A lone tryptophan, set in a helix rich in acidic residues and close to a short β-sheet, was the landmark of this site. The target was a HicB-like antitoxin domain-containing protein from Chloroflexota, and the binder was an antibody Fv.

Target sequence: MTFSGVRARKAMTDDERERLIQEIVARPYRKVISGDDMEGYLAEAPELPGCVTAGATVDEALEMLRDAMEGWIECALAAGDPIPEPEATCA

Starting Fv: VH: DVQLVESGGGLVQPGGSRKLSCAASGFSFRRYFLHWVRQAPEMGLEWVAYISKSRSKTYYGDTVKGRFTISRDNPKNTLFLQMTSLRSEDTAMYYCARILRIGGIYSRALGYWGQGTSVTVSS VL: NIMLTQSPSSLAVSAGERVTMSCKSTQSLGLVGLFKNLLAWYQQKPGQSPKLLIYWASTRASGVPDRFTGSGSGTDFTLTINSVQPEDLAVYYCHQSLKQPTFGGGTKLEIK

Modelled complex:
Amino acid sequence: MTFSGVRARKAMTDDERERLIQEIVARPYRKVISGDDMEGYLAEAPELPGCVTAGATVDEALEMLRDAMEGWIECALAAGDPIPEPEATCA
Amino acid sequence: DVQLVESGGGLVQPGGSRKLSCAASGFSFRRYFLHWVRQAPEMGLEWVAYISKSRSKTYYGDTVKGRFTISRDNPKNTLFLQMTSLRSEDTAMYYCARILRIGGIYSRALGYWGQGTSVTVSS
Amino acid sequence: NIMLTQSPSSLAVSAGERVTMSCKSTQSLGLVGLFKNLLAWYQQKPGQSPKLLIYWASTRASGVPDRFTGSGSGTDFTLTINSVQPEDLAVYYCHQSLKQPTFGGGTKLEIK
């Protein structure tokens, strides 16, 4: 990845990486929540394979899912792996 | 290397207050959930609190809810625990801990621990 | 809250012996679809901080010797040390993170 105006640098800074992660995670990925208050809640982003987490409440599960998605994206960026795009809804 | 160093413990009177600090290094501090766990003398481990990356979500154990406040200063890589209305049963070693991160899935296990700081609540 | 009960509370064995210890929860720690049990094991040697041994019930943390094995699912979990070494003298705690985190009461392992 190249950063504008920094031709000699091949690696992202921490700030550049965080900005990119936040940009990607803000894309309209599907989020699936299932479960109940008795057993807890599962949260997953099916477009990001293996991106699954859990929480005791829906709100906690969603927060944990956002964090898991950020980690998924960070690992993919570090490995140079492609990051799936969210599924288009009307194209 | 991941390092977590707690400080701010000591002797305090019942009903008093104390603020603990945990200085972190060796990882991107702002990207991790952080926990406090305590251990009373010759007793088991008790989870105290954790705080989300954004500082907007805090969670507390039932025994400390309403008396303790967890916070973080991301620019300074420091986690805090503000304790108020302290009781004798709050006497413990207080540990700062970070979750273990495995690829894109958090394990929710506490992979890294500090050495602890001791708080003694006694008249 | 989910309570964790560990047994036995203490035990003593000779070096080289096989040890098992139990952790039972009041509620299943595995969610349908998650395919993981949110149960971890920690070792705390005298005068030291806890150290993560096992997460997701059966996955060893980095650097943990393969003599440590976690097993079980749902509500019943076991930590096994296949051939106990003198340095394994510690208290072992189980820990769940499905809901508000809780720890078991610990199992103290002594070497005769």

All structures and outcomes here were predicted rather than measured, so real binding may differ. Numbering runs sequentially along each chain, not by an antibody scheme. Binder residues are marked heavy-chain or light-chain, and their contact partners belong to the target. The template means the best design so far.

## Design 1: heavy-chain R31V + light-chain Q27E

Heavy-chain R31 formed salt bridges with E18 and E74 and hydrogen-bonded to the D14 backbone, while light-chain Q27 grazed M38 and E39. Predicted affinity decreased, and the starting Fv remained the template. The variant could not be placed reliably. Removing a positive charge and adding a negative one probably suited this acidic surface poorly.

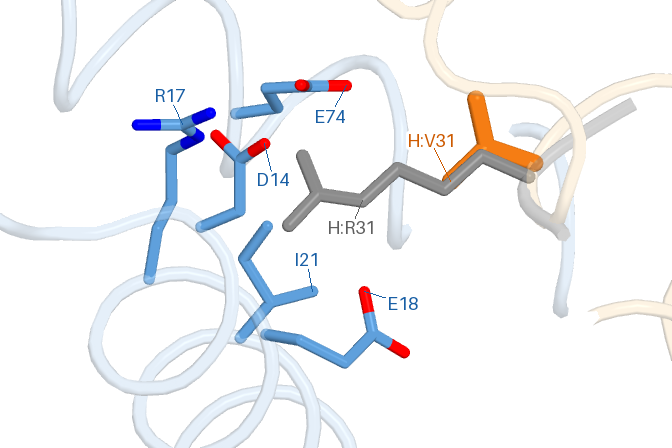
Heavy-chain R31V is overlaid on the earlier pose, with the old side chain gray, the new one orange and target residues including D14, E18 and E74 blue. Dashes in these pictures mark polar contacts in a single prediction; the discussion ignores those that don't recur across predictions.

## Design 2: heavy-chain G104F + light-chain V32P

Heavy-chain G104 only brushed A68, G71, W72 and C75, as light-chain V32 did L42. The pair increased predicted affinity and became the template. The phenylalanine rested against G50 and W72, the proline still hardly reached L42, and heavy-chain R108 lost its salt bridge to E60. Covering the tryptophan with an aromatic ring was a plausible benefit, although proline may also have helped by stiffening its loop.

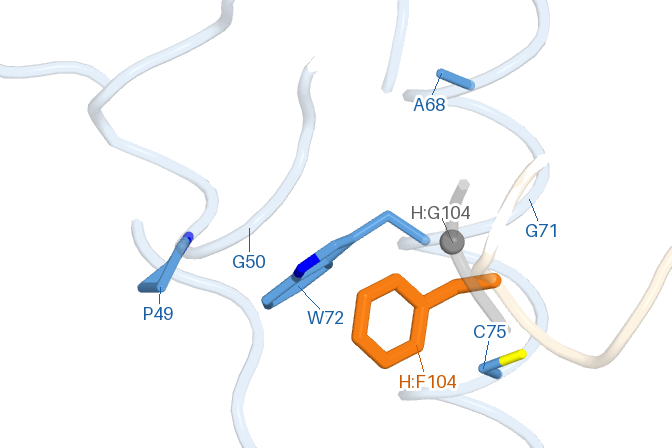
Heavy-chain G104F is shown with target G50, G71, W72 and C75.

## Design 3: heavy-chain R108G

This CDR-H3 arginine hydrogen-bonded to the A54 backbone and leaned on M64. Without it, predicted affinity was essentially unchanged, and the template was kept. Glycine made no lasting contact, suggesting that the arginine's interactions brought little net benefit.

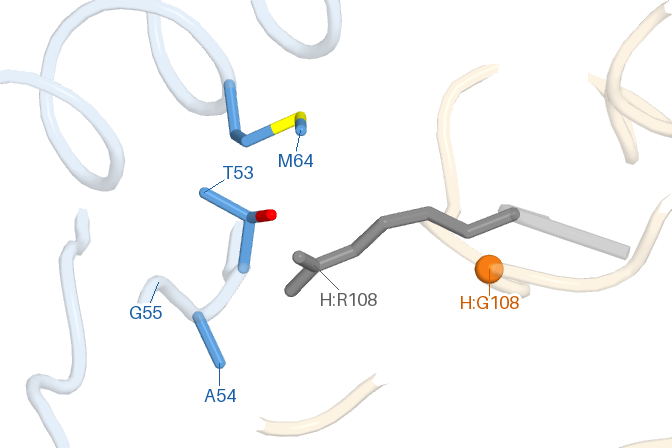
Heavy-chain R108G appears beside target A54 and M64.

## Design 4: heavy-chain K53R + F104W

Heavy-chain K53 made salt bridges to D67 and E70, and heavy-chain F104 lay against G50 and W72. A decrease in predicted affinity followed. Arginine kept both bridges, and tryptophan additionally reached C51 and C75, so the contacts did not explain the loss.

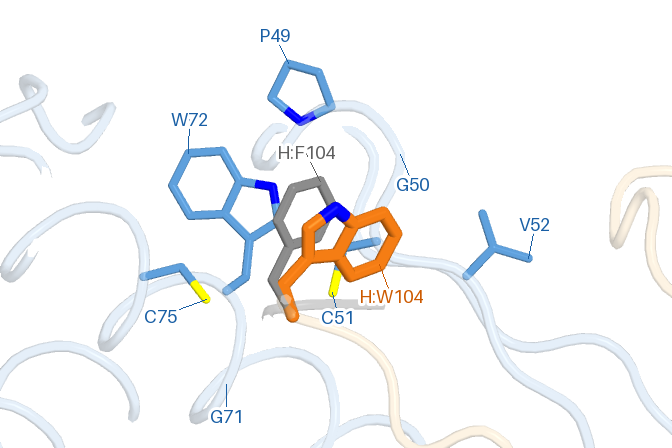
Heavy-chain F104W is drawn with target G50, C51, W72 and C75.

## Design 5: heavy-chain Y50H + light-chain L31Y

Heavy-chain Y50 hydrogen-bonded to E60 and touched M64, while light-chain L31 in CDR-L1 nestled against E39, G40 and L42. Predicted affinity decreased sharply, and no trustworthy pose emerged. Histidine may have been too short to reach E60, or tyrosine too bulky for the leucine's place.

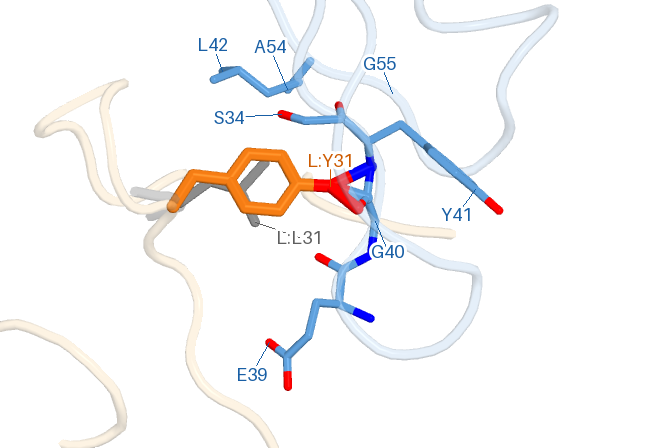
Light-chain L31Y is shown near target E39, G40, Y41 and L42.

## Design 6: heavy-chain R108K

Lysine replaced the arginine that contacted M64 and the A54 backbone. Predicted affinity increased, and the substitution was carried forward. Lysine preserved both interactions, and light-chain K99 gained contact with G40. Since glycine had merely matched arginine, the slimmer lysine perhaps made the same contacts at less cost in crowding.

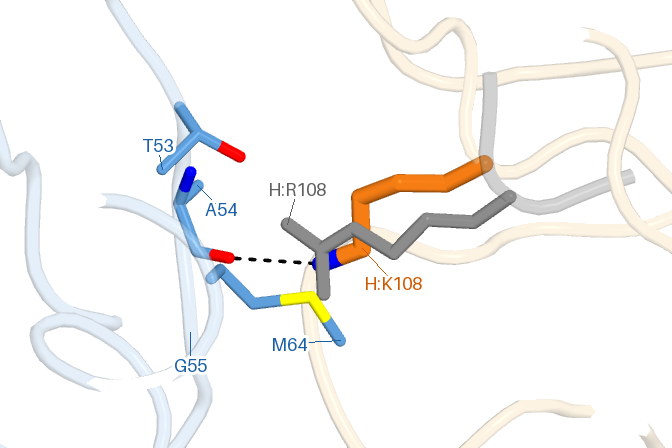
Heavy-chain R108K appears with target T53, A54, G55 and M64.

## Design 7: heavy-chain F104L + light-chain G33V

Heavy-chain F104 now covered G50, G71 and W72, and light-chain G33 skimmed L42 and V52. Changing both decreased predicted affinity. Leucine lost G50, while valine lay along E39 to L42 and made a backbone hydrogen bond with E39. The Fv shifted, taking heavy-chain Y50 away from E60 and M64, which may have outweighed the new contacts.

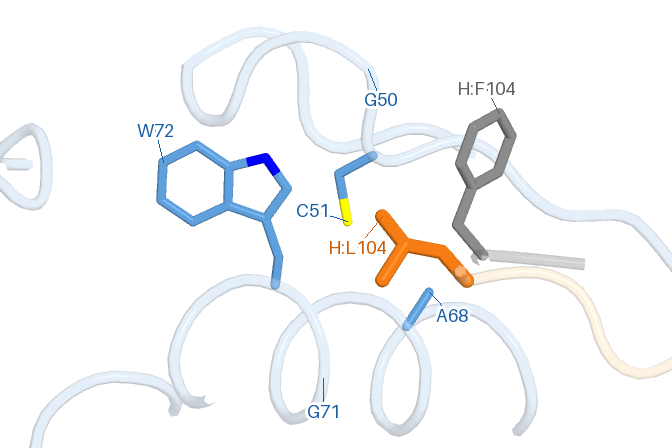
Heavy-chain F104L is shown near target G50, G71 and W72, with the old binder overlaid on the new pose.

## Design 8: heavy-chain I105V + light-chain L34F

Heavy-chain I105 had only glancing contact with G50 and V52, whereas light-chain L34 sat against L42 and T53. Predicted affinity decreased. Valine stayed peripheral, phenylalanine traded T53 for V52, and light-chain K99 lost G40. The rigid ring possibly fitted the strands less well than leucine, though its effect was not isolated.

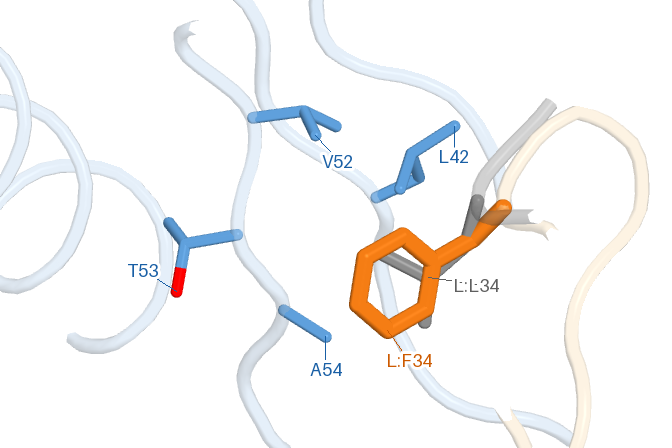
Light-chain L34F is drawn with target L42, V52 and T53.

## Design 9: heavy-chain R30W + F104H

These substitutions replaced an arginine salt-bridged to D15 and the phenylalanine over G50, G71 and W72. The result was a decrease in predicted affinity. Tryptophan leaned on E18 instead, and histidine kept only W72. Either the lost charge pair or the smaller, more polar ring could have been responsible.

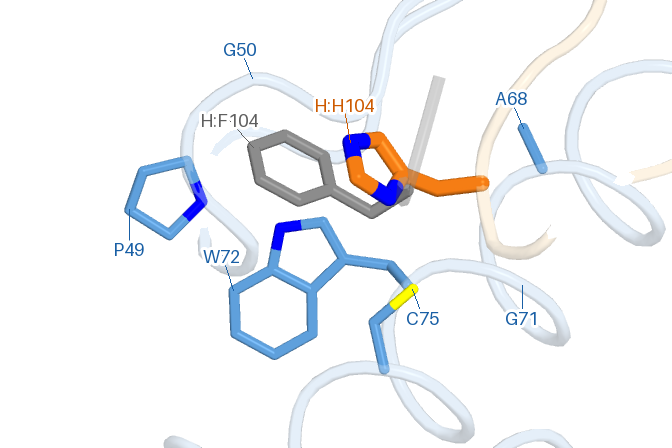
Heavy-chain F104H appears beside target G50, G71 and W72.

## Design 10: light-chain G33I + L38F

Both old residues were marginal, with the glycine near L42 and V52 and the leucine near A54. Enlarging them decreased predicted affinity. Isoleucine engaged E39 to L42 as valine had, and phenylalanine found no stable partner. Again the Fv moved and heavy-chain Y50 lost E60 and M64, hinting that a side chain at light-chain position 33 displaced the binder.

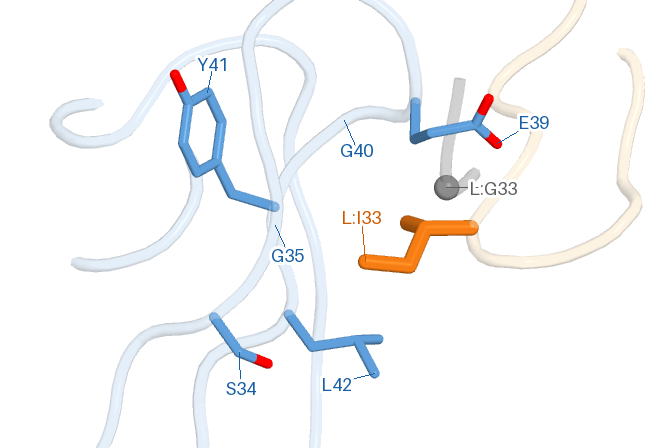
Light-chain G33I is shown with target E39 to L42, with the old binder overlaid on the new pose.

## Design 11: heavy-chain I105H + light-chain L31I

Heavy-chain I105 lay just within reach of G50 and V52, and light-chain L31 fitted against E39, G40, Y41 and L42. The decrease in predicted affinity was large. Histidine remained marginal, isoleucine made only faint contacts, and heavy-chain Y106 lost its hydrogen bond to D67. Isoleucine branches closer to the backbone than leucine, which may have spoiled the fit despite their equal size.

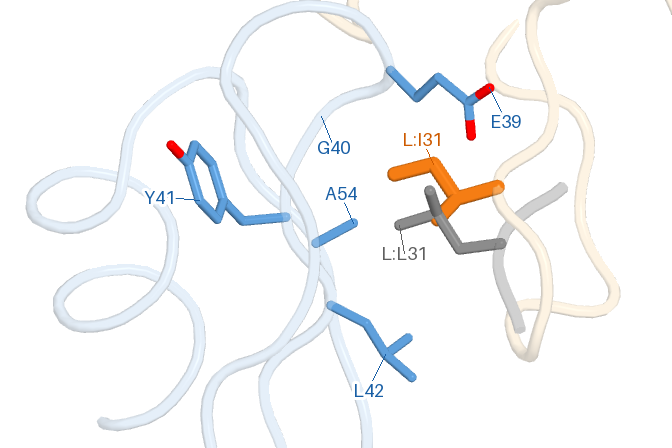
Light-chain L31I is drawn with target E39 to L42 and A54.

## Design 12: light-chain L31H + L38M

The leucine lying along E39 to L42 was changed together with the one grazing A54. Predicted affinity decreased steeply, and the binding geometry became uncertain. All three designs replacing light-chain L31 had fared very poorly, suggesting a need for leucine's shape, although each carried a second substitution.

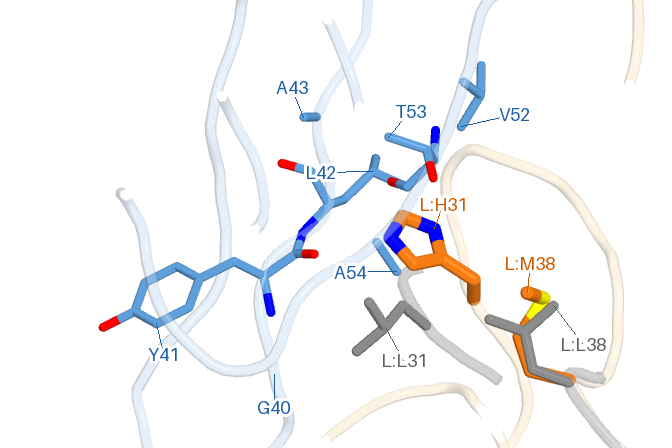
Light-chain L31H + L38M is overlaid on the earlier pose near target G40, Y41, L42 and A54.

## Design 13: heavy-chain R55H + Y106D

Heavy-chain R55 in CDR-H2 scarcely reached E63, while heavy-chain Y106 in CDR-H3 hydrogen-bonded to D67 and rested on D67 and A68. Predicted affinity increased, making this the new template. Histidine lay against R66 and hydrogen-bonded to it, heavy-chain F104 reached C75, and heavy-chain R30 bonded to the D14 backbone.

A mostly neutral histidine plausibly suited the positive R66 better than arginine did. The aspartate, however, sat near the like-charged D67, so it may have been tolerated rather than helpful.

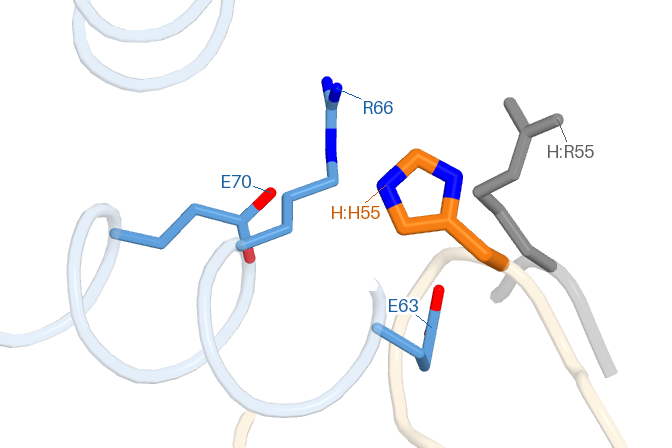
Heavy-chain R55H appears with target E63, R66 and E70.

## Design 14: light-chain G33S

Here the glycine bordering L42 and V52 was changed alone. Predicted affinity decreased greatly. Serine touched L42, but the Fv shifted and heavy-chain Y50 lost its bond to E60, while new salt bridges formed elsewhere. With valine and isoleucine also accompanying shifts, the template's pose probably depended on glycine's small size or backbone freedom.

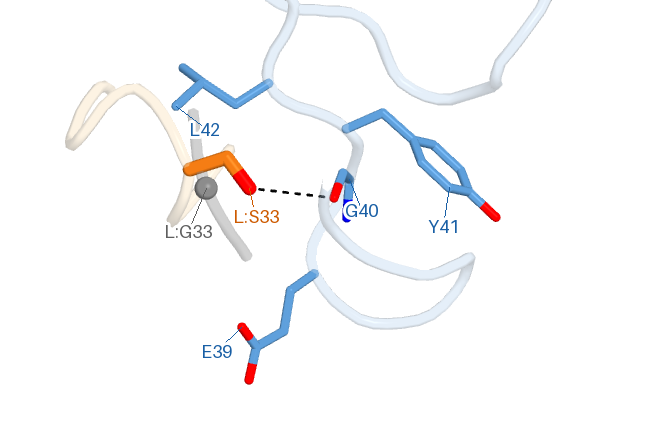
Light-chain G33S is shown near target E39 to L42, with the old binder overlaid on the new pose.

## Design 15: heavy-chain S52N

This CDR-H2 serine touched E63 and hydrogen-bonded to it. Predicted affinity held about level, so the template stayed. Asparagine made the same interactions, suggesting that either small polar side chain could serve. Elsewhere, heavy-chain F33 gained E63, while heavy-chain H55 lost R66 and heavy-chain F104 lost C75.

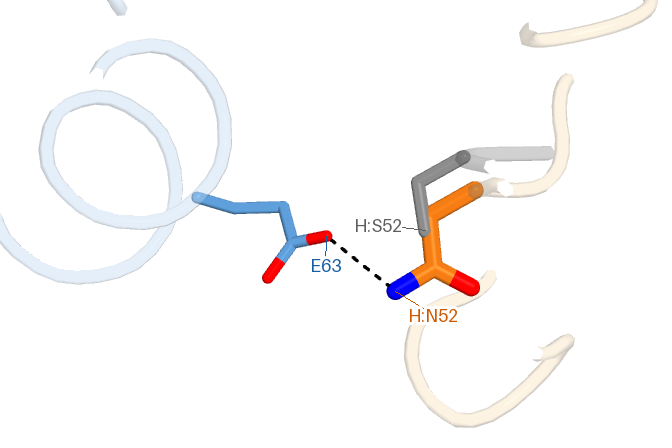
Heavy-chain S52N is drawn beside target E63.

## Design 16: heavy-chain Y50I

The tyrosine offered a hydrogen bond to E60 and a contact with M64. Replacing it decreased predicted affinity. Isoleucine held no consistent contact, and heavy-chain H55 lost R66. This single substitution suggested that the position needed tyrosine's reach and hydroxyl, beyond simple hydrophobicity.

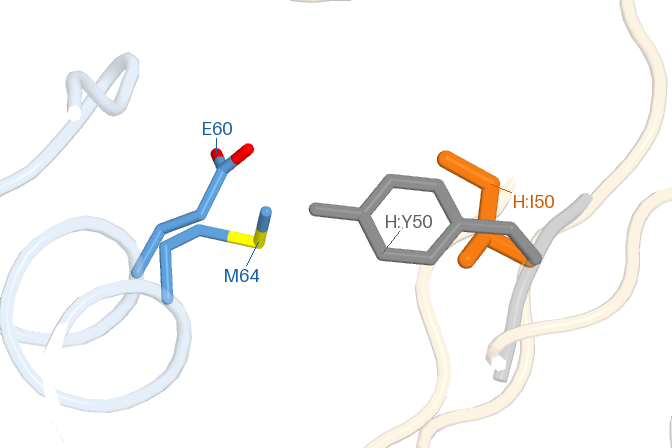
Heavy-chain Y50I appears with target E60 and M64.

## Design 17: heavy-chain H55R + D106Q

Heavy-chain H55 was hydrogen-bonded to R66, and heavy-chain D106 lay close to D67. Together, the substitutions decreased predicted affinity. Yet arginine formed a salt bridge with E63, and glutamine hydrogen-bonded to T53 and D67. Those gains may have been outweighed by losing R66 and by changes in CDR-H1, where heavy-chain R30 released D14 and heavy-chain R31 no longer lay against E74.

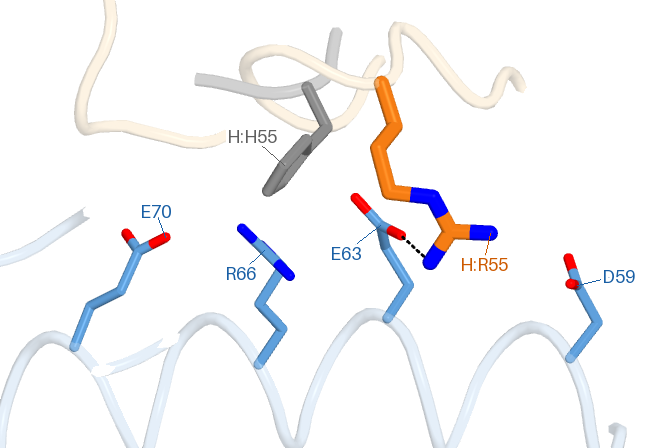
Heavy-chain H55R is shown with target E63, R66 and E70.

## What this target wanted

Design 13 was the best overall, with a confidently modelled interface and a large increase in predicted affinity over the start. It carried heavy-chain R55H + G104F + Y106D + R108K and light-chain V32P.

Final Fv: VH: DVQLVESGGGLVQPGGSRKLSCAASGFSFRRYFLHWVRQAPEMGLEWVAYISKSHSKTYYGDTVKGRFTISRDNPKNTLFLQMTSLRSEDTAMYYCARILRIGFIDSKALGYWGQGTSVTVSS VL: NIMLTQSPSSLAVSAGERVTMSCKSTQSLGLPGLFKNLLAWYQQKPGQSPKLLIYWASTRASGVPDRFTGSGSGTDFTLTINSVQPEDLAVYYCHQSLKQPTFGGGTKLEIK

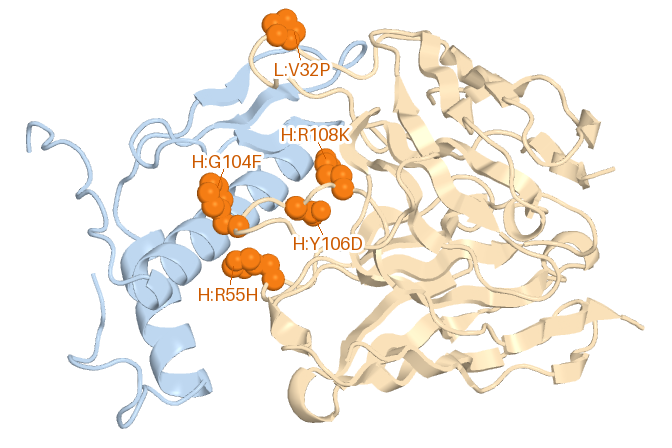
The whole final complex is shown with the target pale blue, the binder pale orange and side chains that differ from the start as orange spheres.

Along the helices, the predictions favored positive heavy-chain residues at 30, 31 and 53 facing D15, E74, D67 and E70, and heavy-chain Y50 spanning E60 and M64. Serine or asparagine served at heavy-chain 52, and lysine was preferred at heavy-chain 108, beside the A54 backbone. The favored designs also had heavy-chain F104 over W72 and heavy-chain H55 beside R66, though both were tested only in pairs.

On the strands and adjoining loop, the predictions favored light-chain leucines at 31 and 34 around L42, with glycine at light-chain 33. They argued against reshaping those leucines, stripping positive charge from CDR-H1, or gaining local contacts at the price of moving the whole Fv.